Side-chain edits to a minibinder against a chlorophyte DNA methyltransferase

The starting design was a 77-residue minibinder that laid a four-stranded sheet against helices and loops of methylated-DNA--protein-cysteine methyltransferase from core chlorophytes. All structures and binding effects described here were computational predictions, with no experimental measurement behind them.

Target sequence: MVATASDGEKRQRPPTQHEQNVYKACSLIPEGKVSTYGALATILKSAPRAVGQALKRNPFAPEVPCHRVVSSSLHIGGFNGTWGKTSQVARKKEMLLMEDVSFETEDTVSATSVIPCAALAKLYNLHELSCKQPEDCQI

Starting binder sequence: DELERLTELAYELAYAKLRENGIDVDDIEYMEVRVDEEEDSVAVEFVIYYKGLQVQIFIDFPNYSDDPKIVVFINKV

Modelled complex:
């Protein structure tokens, strides 16, 4: 039986494996750098919107630093999946500025502050290897 | 009522993906569905538990098109 749907009271559930993987990859973004929804999606073999939804639900901020993830245009308006000059966008910019992230325009991060996807993938794969022993590939 | 139509299509597509993976929809133990509408797209996410499997299905309809992007994750839990 399909026991629940999302059309009523929502039950809090533990993070899914996908959400856990997103939070893990996000936590590897160094202070002073940003990554993109697309880069995380590539690393995780996911989709940028799926990554964005997982980060939108992030219950571990700021330890899981979802503020360090921006769109492929490097525009910061996608922190909570919406745009414009919201208080949430202003807070995201403030956090990034305190971490010495450079901005090219008022709302666009400088490409020099972006961790390369390959570098973040390497960090993620090293972290995954510590958890992915041969016995972990068994049921 | 384009949102309702795309949501219904998303259910059909999700159930097809479950059947392709040998999952009997009548035996699903838990299903959560989230619909997210942006200015120019609809995304529907399914979180499903079935006999020790966690299945997530992401269906994105860019520009409200009938040609969605679908991503499926299946993990033992």
């Amino acid at each position: 039986m399909v026991a629940t749907a999302s059309d009523g009271e929502k039950r809090q559930r533990p993070p899914t494996q996908h959400e856990q993987n997103v939070y893990k990859a996000c936590s590897l973004i160094p202070e002073g750098k940003v990554s993109t929804y697309g880069a995380l999606a590539t690393i995780l073999k996911s989709a940028p919107r799926a990554v964005g939804q997982a980060l939108k639900r992030n219950p571990f901020a700021p330890e899981v630093p979802c503020h360090r993830v921006v769109s492929s245009s490097l525009h910061i308006g996608g922190f909570n999946g919406t745009w414009g000059k919201t208080s949430q966008v202003a807070r995201k910019k403030e956090m990034l500025l305190m971490e010495d992230v450079s901005f090219e325009t008022e709302d666009t991060v400088s490409a020099t502050s972006v961790i390369p996807c390959a570098a973040l993938a390497k960090l993620y794969n090293l972290h995954e290897l510590s958890c992915k022993q041969p016995e972990d590939c068994q049921i | 009522d384009e949102l309702e139509r795309l949501t219904e299509l998303a259910y059909e597509l999700a159930y097809a993906k479950l059947r392709e993976n040998g999952i009997d929809v009548d035996d699903i133990e838990y299903m959560e569905v989230r619909v997210d509408e942006e200015e120019d797209s609809v995304a529907v996410e399914f979180v499903i538990y079935y006999k020790g499997l966690q299945v997530q299905i992401f269906i994105d309809f860019p520009n409200y098109s009938d040609d969605p992007k679908i991503v499926v994750f299946i993990n033992k839990v």

The binder's Glu32 formed a salt bridge with target Arg13, its Glu45 with Arg57, and its Asp36 and Asp60 with Arg49. Nearby, the binder's Val47, Gln54 and Gln56 gathered around target Thr16, while its Phe58 and Phe73 lay against target His18. Each round edited the current lead, initially this design, and was judged against it.

The first round, Phe58Lys+Asp60Gln, was predicted to be very harmful. On the third strand, Phe58 had covered target His18 and Ala50, and Asp60 had paired with target Arg49. The variant could not be placed reliably. Losing an aromatic surface and an acid while adding positive charge near an arginine was a plausible cause, though the edits could not be separated.

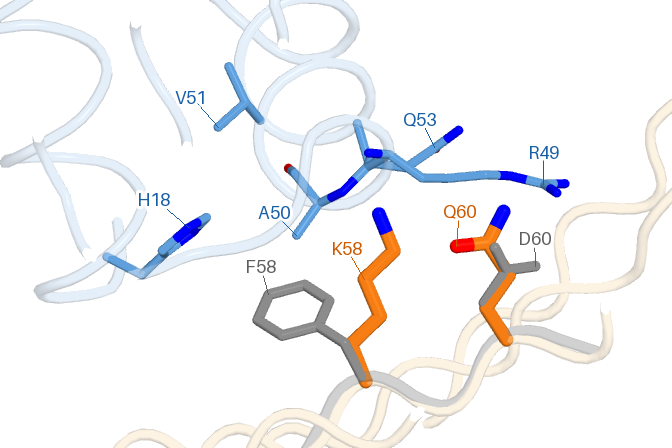
Phe58Lys+Asp60Gln laid onto the earlier pose near target His18, Arg49 and Ala50, with old side chains gray, new ones orange and target residues blue. Only one of the repeated predictions is pictured each time, with dashes for its possible hydrogen bonds; the text goes by what most predictions agree on, which may be fewer bonds.

In round two, Phe58Tyr was expected to hurt. The ring still met target His18 and Ala50 and now reached Gln53, but the binder shifted, breaking the bridge from its Asp36 to target Arg49 and drawing its Phe73 off target Lys45. The added hydroxyl may have been hard to accommodate in the original arrangement.

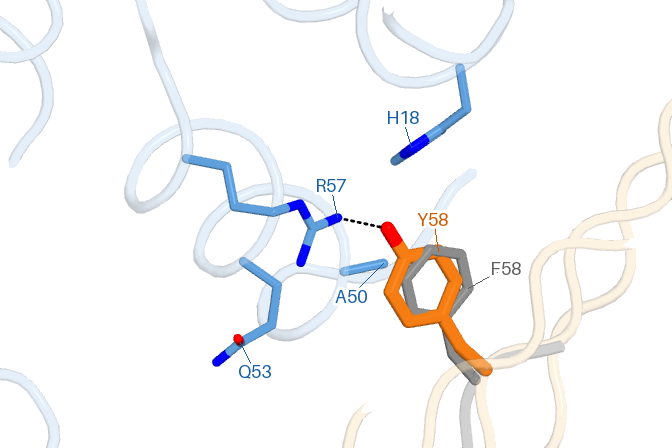
Phe58Tyr beside target His18, Ala50 and Gln53.

Met31Asn+Glu32Gln, in round three, was predicted to be harmless but no improvement, and was not kept. On the first strand, Met31 had only grazed target Thr4 and Ala5, and Asn31 made no lasting contact. The pose moved, and Gln32 replaced the salt bridge to target Arg13 with a hydrogen bond, suggesting that a neutral polar partner could serve there.

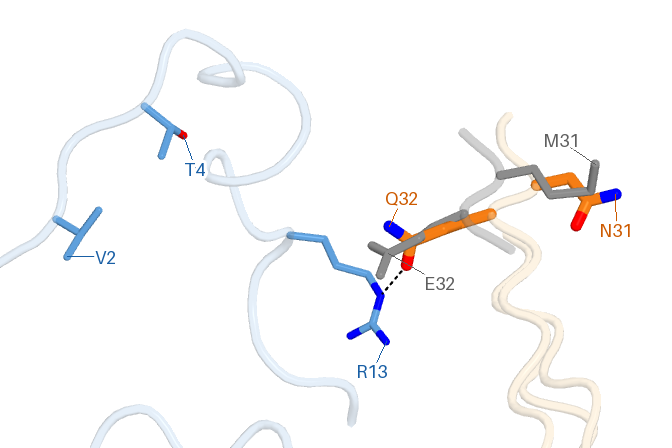
Met31Asn+Glu32Gln with target Val2, Thr4 and Arg13.

Round four brought Glu38Asp+Gln54Asp, which was expected to hurt. The shorter Asp38 nearly lost touch with target Arg49, while Asp54 preserved the glutamine's contact with target Thr16 and its hydrogen bond to the Gln17 backbone. The binder moved, gaining contacts at target Arg13 and Pro14 but losing that between its Phe73 and target Lys45. Neither edit could be blamed individually.

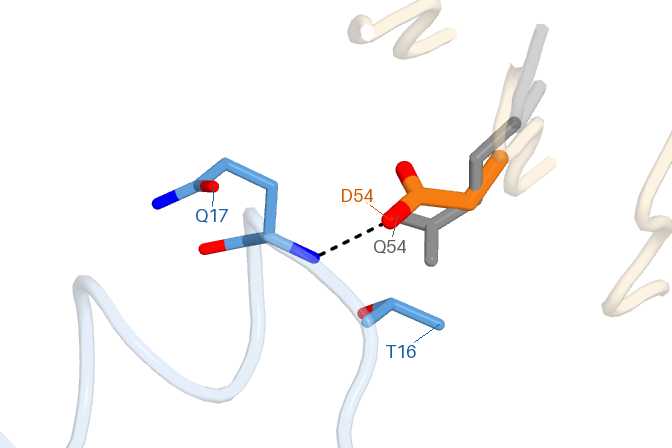
Gln54Asp next to target Thr16 and Gln17.

For Tyr30Phe in round five, the prediction was a harmless change with no gain. The binder's Tyr30 had merely brushed target Arg11 and Arg13, and the phenylalanine held no contact in the shifted pose. The hydroxyl seemed dispensable, and the current lead stayed.

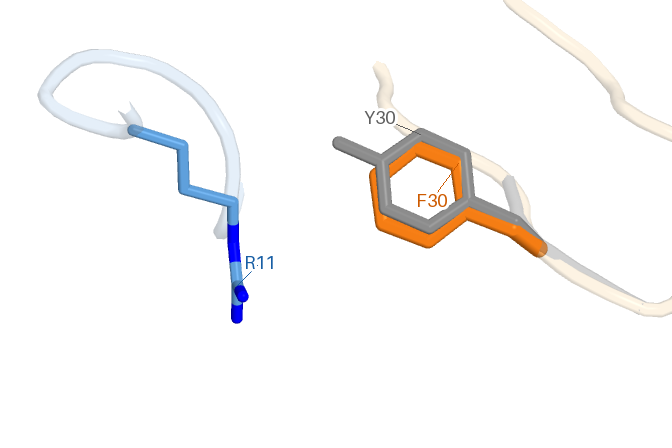
Tyr30Phe near target Arg11, with the old binder laid onto the new pose.

Glu32Leu, in round six, was predicted to be harmful. Leucine still lay against target Arg13 but could not form the salt bridge. As the pose shifted, the binder's Glu45 picked up Arg13, while its Asp36 lost the bridge to target Arg49 and its Glu38 lost contact there. Together with the tolerated glutamine, this suggested that position 32 needed polarity more than charge.

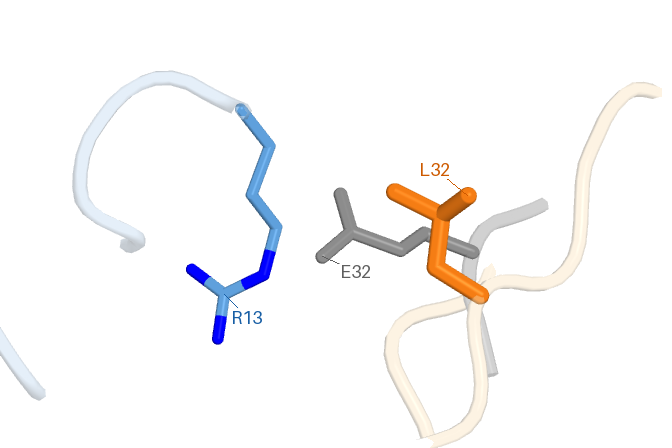
Glu32Leu against target Arg13.

Round seven tested Gln56Val, expected neither to help nor to hurt. Valine kept the contact with target Thr16 but gave up the hydrogen bond. The binder's Phe58 traded target His18 for Arg49, its Arg34 bridged to target Glu19, and its Val71 met target Ser46. These gains may have offset the losses, and the edit was not adopted.

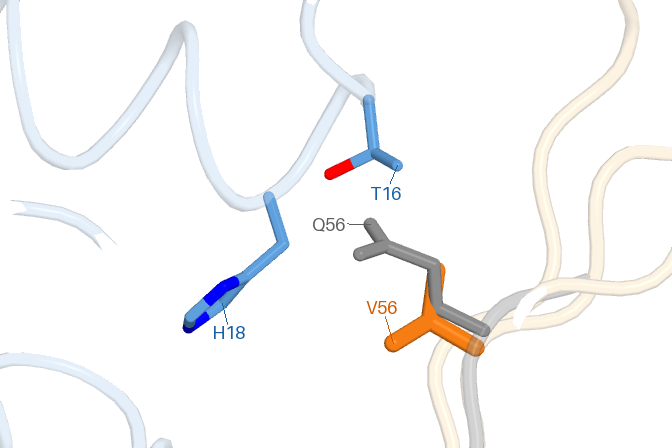
Gln56Val with target Thr16 and His18.

In round eight, Tyr30Arg was expected to hurt. Where the tyrosine had skimmed target Arg11 and Arg13, the arginine found no stable partner, and the binder moved. Since phenylalanine had been tolerated, positive charge near those arginines or loss of the ring might have been responsible, but the contacts did not establish either.

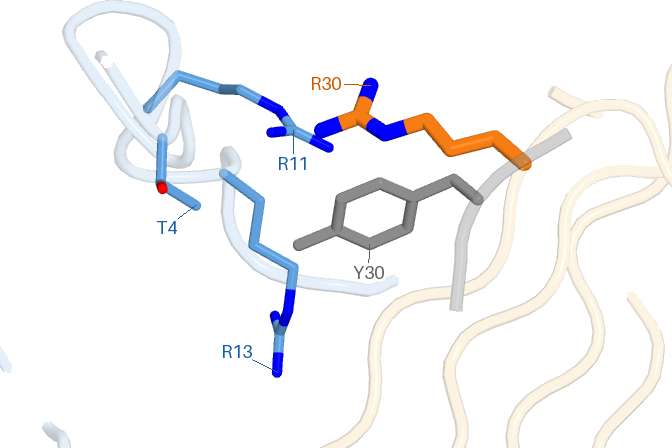
Tyr30Arg near target Thr4, Arg11 and Arg13.

Ile59Phe+Lys76Pro followed in round nine and was predicted to be harmless, leaving the current lead in place. Neither position, on the third and fourth strands respectively, engaged the target consistently before or after. The binder's Glu38 slipped off target Arg49 without evident cost.

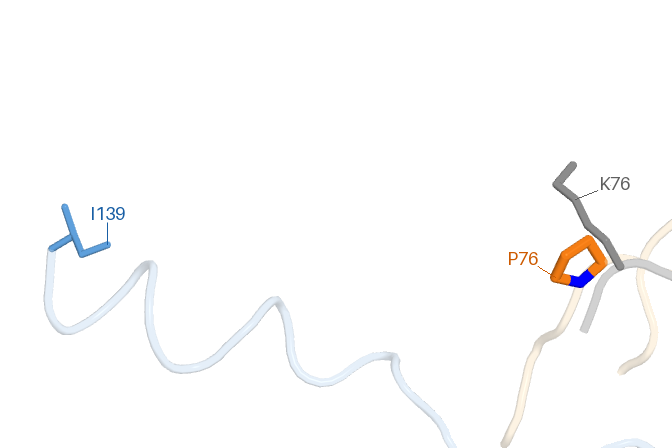
Lys76Pro with target Ile139.

Round ten, Val42Arg, was likewise predicted to be harmless and was not retained. Both side chains made only glancing contact with target Arg49, probably because this second-strand position faced away from it. The pose shifted, adding a backbone hydrogen bond between binder Met31 and target Ala3 that brought no clear benefit.

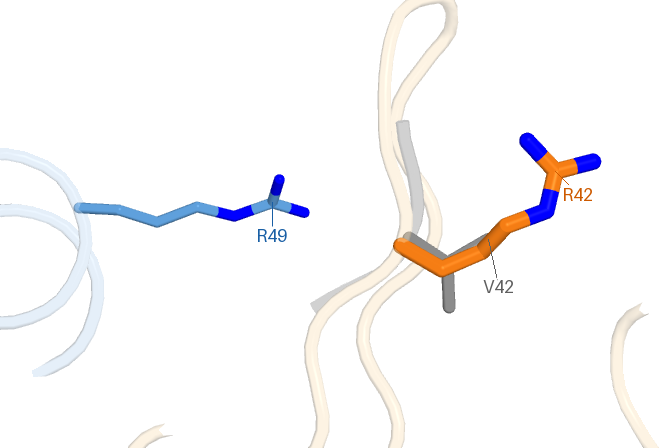
Val42Arg near target Arg49.

Asp27Glu+Glu45Leu, in round eleven, was expected to hurt badly. The binder's Asp27 sat in a loop without regular target contact, whereas Glu45, on the second strand, had bridged to target Arg57 despite lying near the like-charged target Glu19. No dependable binding arrangement emerged. Removal of the bridge was the likelier cause, although it was not tested alone.

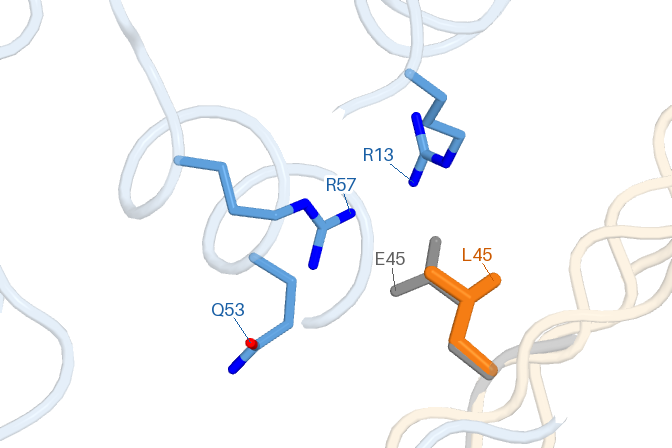
Glu45Leu laid onto the earlier pose near target Arg13, Gln53 and Arg57.

Round twelve combined Ala43Met+Val47Arg and was predicted to be highly harmful. These small second-strand residues had rested on target Arg49 and Thr16 respectively, and with both enlarged the binder's position became uncertain. Crowding, or a new positive charge near target Arg13, could have accounted for this.

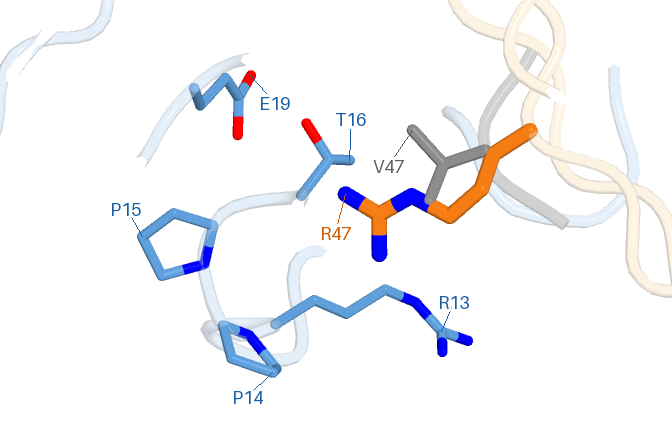
Val47Arg among target Arg13, Pro15, Thr16 and Glu19.

Val47Tyr alone, in round thirteen, was expected to hurt severely. The compact valine had fitted against target Thr16, and with tyrosine no convincing complex was obtained. Because this edit added no charge, it pointed to limited room at the position, which could also have explained the preceding round.

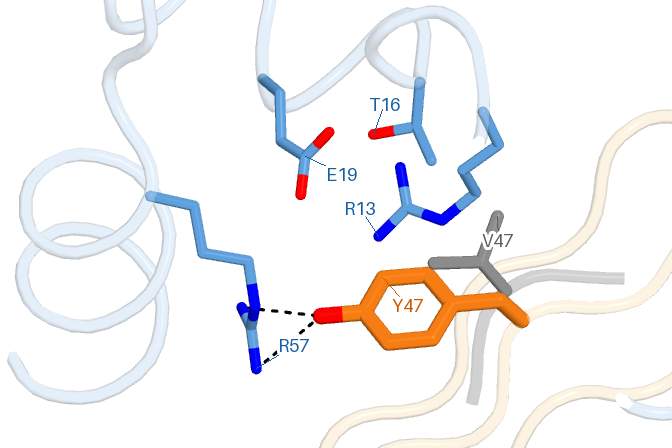
Val47Tyr with target Arg13, Thr16, Glu19 and Arg57.

In round fourteen, Glu38Lys+Glu45Lys was predicted to be very harmful. The binder's Glu38 had leaned on target Arg49 and its Glu45 had paired with target Arg57, so both edits set a positive charge where an acid had faced an arginine. The variant found no trustworthy placement, consistent with repulsion, though each edit's share remained unknown.

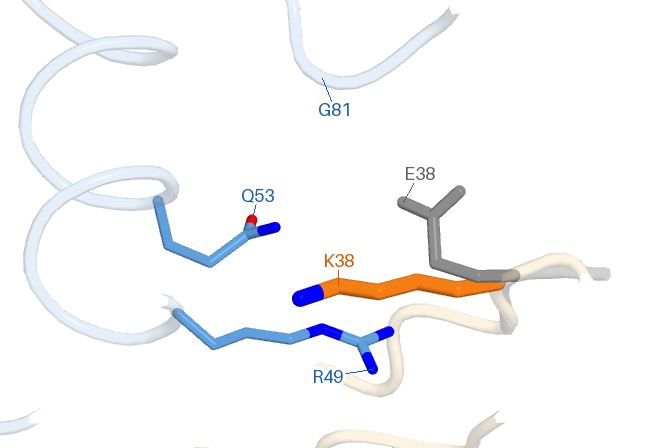
Glu38Lys laid onto the earlier pose near target Arg49 and Gln53.

Round fifteen introduced Ala43Ile, which was expected to help and became the current lead. Alanine had touched only target Arg49, while isoleucine reached Gln53 as well. The binder shifted, its Asp36 giving up a salt bridge and backbone hydrogen bond to Arg49 and its Glu38 forming a salt bridge there instead. The branched side chain, well suited to a strand, probably filled spare space against the nonpolar stems of those helix residues.

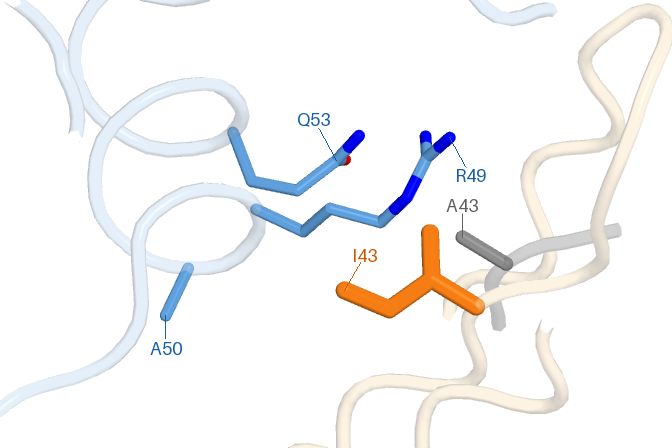
Ala43Ile against target Arg49, Ala50 and Gln53.

Added to that design in round sixteen, Asn75His was predicted to be harmless but offered no advantage, and was dropped. Histidine lay on target Gln17 just as asparagine had, so this fourth-strand position appeared to accept either polar side chain.

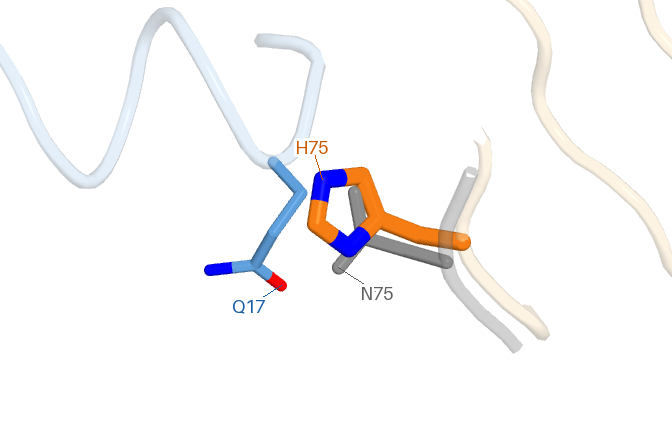
Asn75His beside target Gln17.

Arg34Gln+Val71Leu, in round seventeen, was predicted to be helpful, and both edits joined Ile43 in the current lead. The binder's Arg34 had pressed on target Arg57 and sat close to the like charge of both Arg57 and Arg13, whereas neutral Gln34 only brushed Gln53 and Arg57. On the fourth strand, Val71 had scarcely reached target Ala47, but the longer leucine settled on both Ser46 and Ala47 in an adjusted pose. Relief of repulsion and fuller packing were both plausible, and neither was isolated.

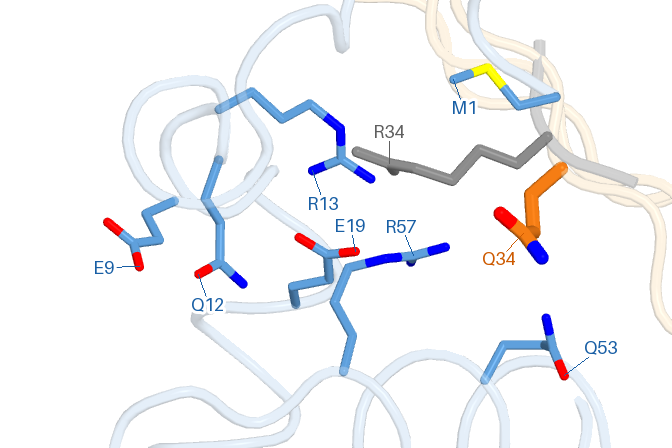
Arg34Gln near target Arg13, Glu19, Gln53 and Arg57.

Round eighteen, Val47Trp+Leu53Ala, was expected to hurt greatly. The binder's Val47 had by then been touching target Arg13 and Thr16, while tryptophan left Thr16 and lay on Arg13 and Arg57. The binder moved, and its Phe58 abandoned target His18 and Gln53 for Arg49. Binder position 53 made no persistent contact with either side chain, although an effect on the fold could not be excluded. The result again suggested that bulk fitted poorly at position 47.

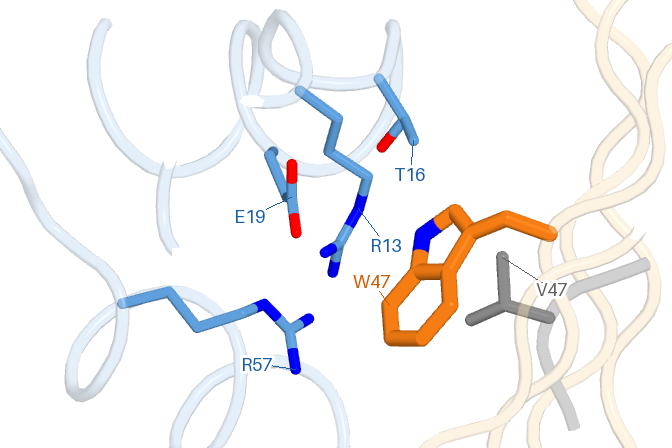
Val47Trp with target Arg13, Thr16, Glu19 and Arg57.

The best design overall therefore carried Arg34Gln+Ala43Ile+Val71Leu. It was predicted to be far better than the start and had a confidently modelled interface, in which binder Asp36 now bridged to target Lys56.

Final binder sequence: DELERLTELAYELAYAKLRENGIDVDDIEYMEVQVDEEEDSVIVEFVIYYKGLQVQIFIDFPNYSDDPKILVFINKV

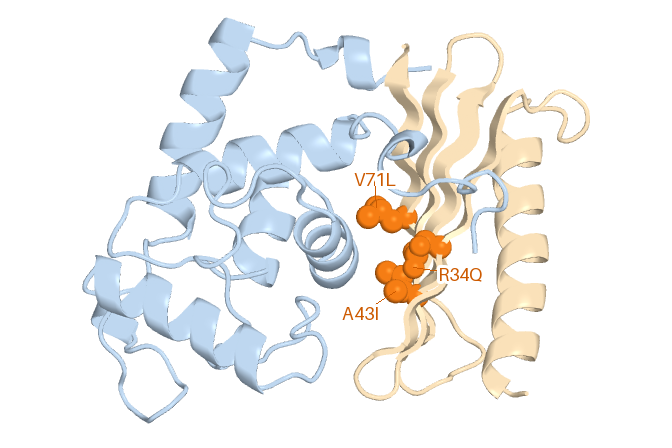
The whole final complex, with the target pale blue, the binder pale orange and side chains that differ from the start as orange spheres.

For this target, the predictions favored a sheet that answered a basic surface with acids: binder Glu45 facing target Arg57, Asp60 facing Arg49, Asp36 facing Lys56, and Glu32, or possibly glutamine, facing Arg13. Between these they favored closely fitted nonpolar residues, with binder Ile43 on target Arg49 and Gln53, a small Val47 on Thr16, and Phe58 and Phe73 around His18. A neutral Gln34 and a Leu71 reaching target Ser46 and Ala47 were favored as a pair. Binder Gln54 supplied a hydrogen bond to the target's Gln17 backbone, while binder positions 56 and 75 allowed some variation. The changes to avoid were bulky side chains at binder position 47, tyrosine at 58, leucine at 32 and arginine at 30, and, on the evidence of paired edits, removing or reversing the acids that faced target Arg49 and Arg57.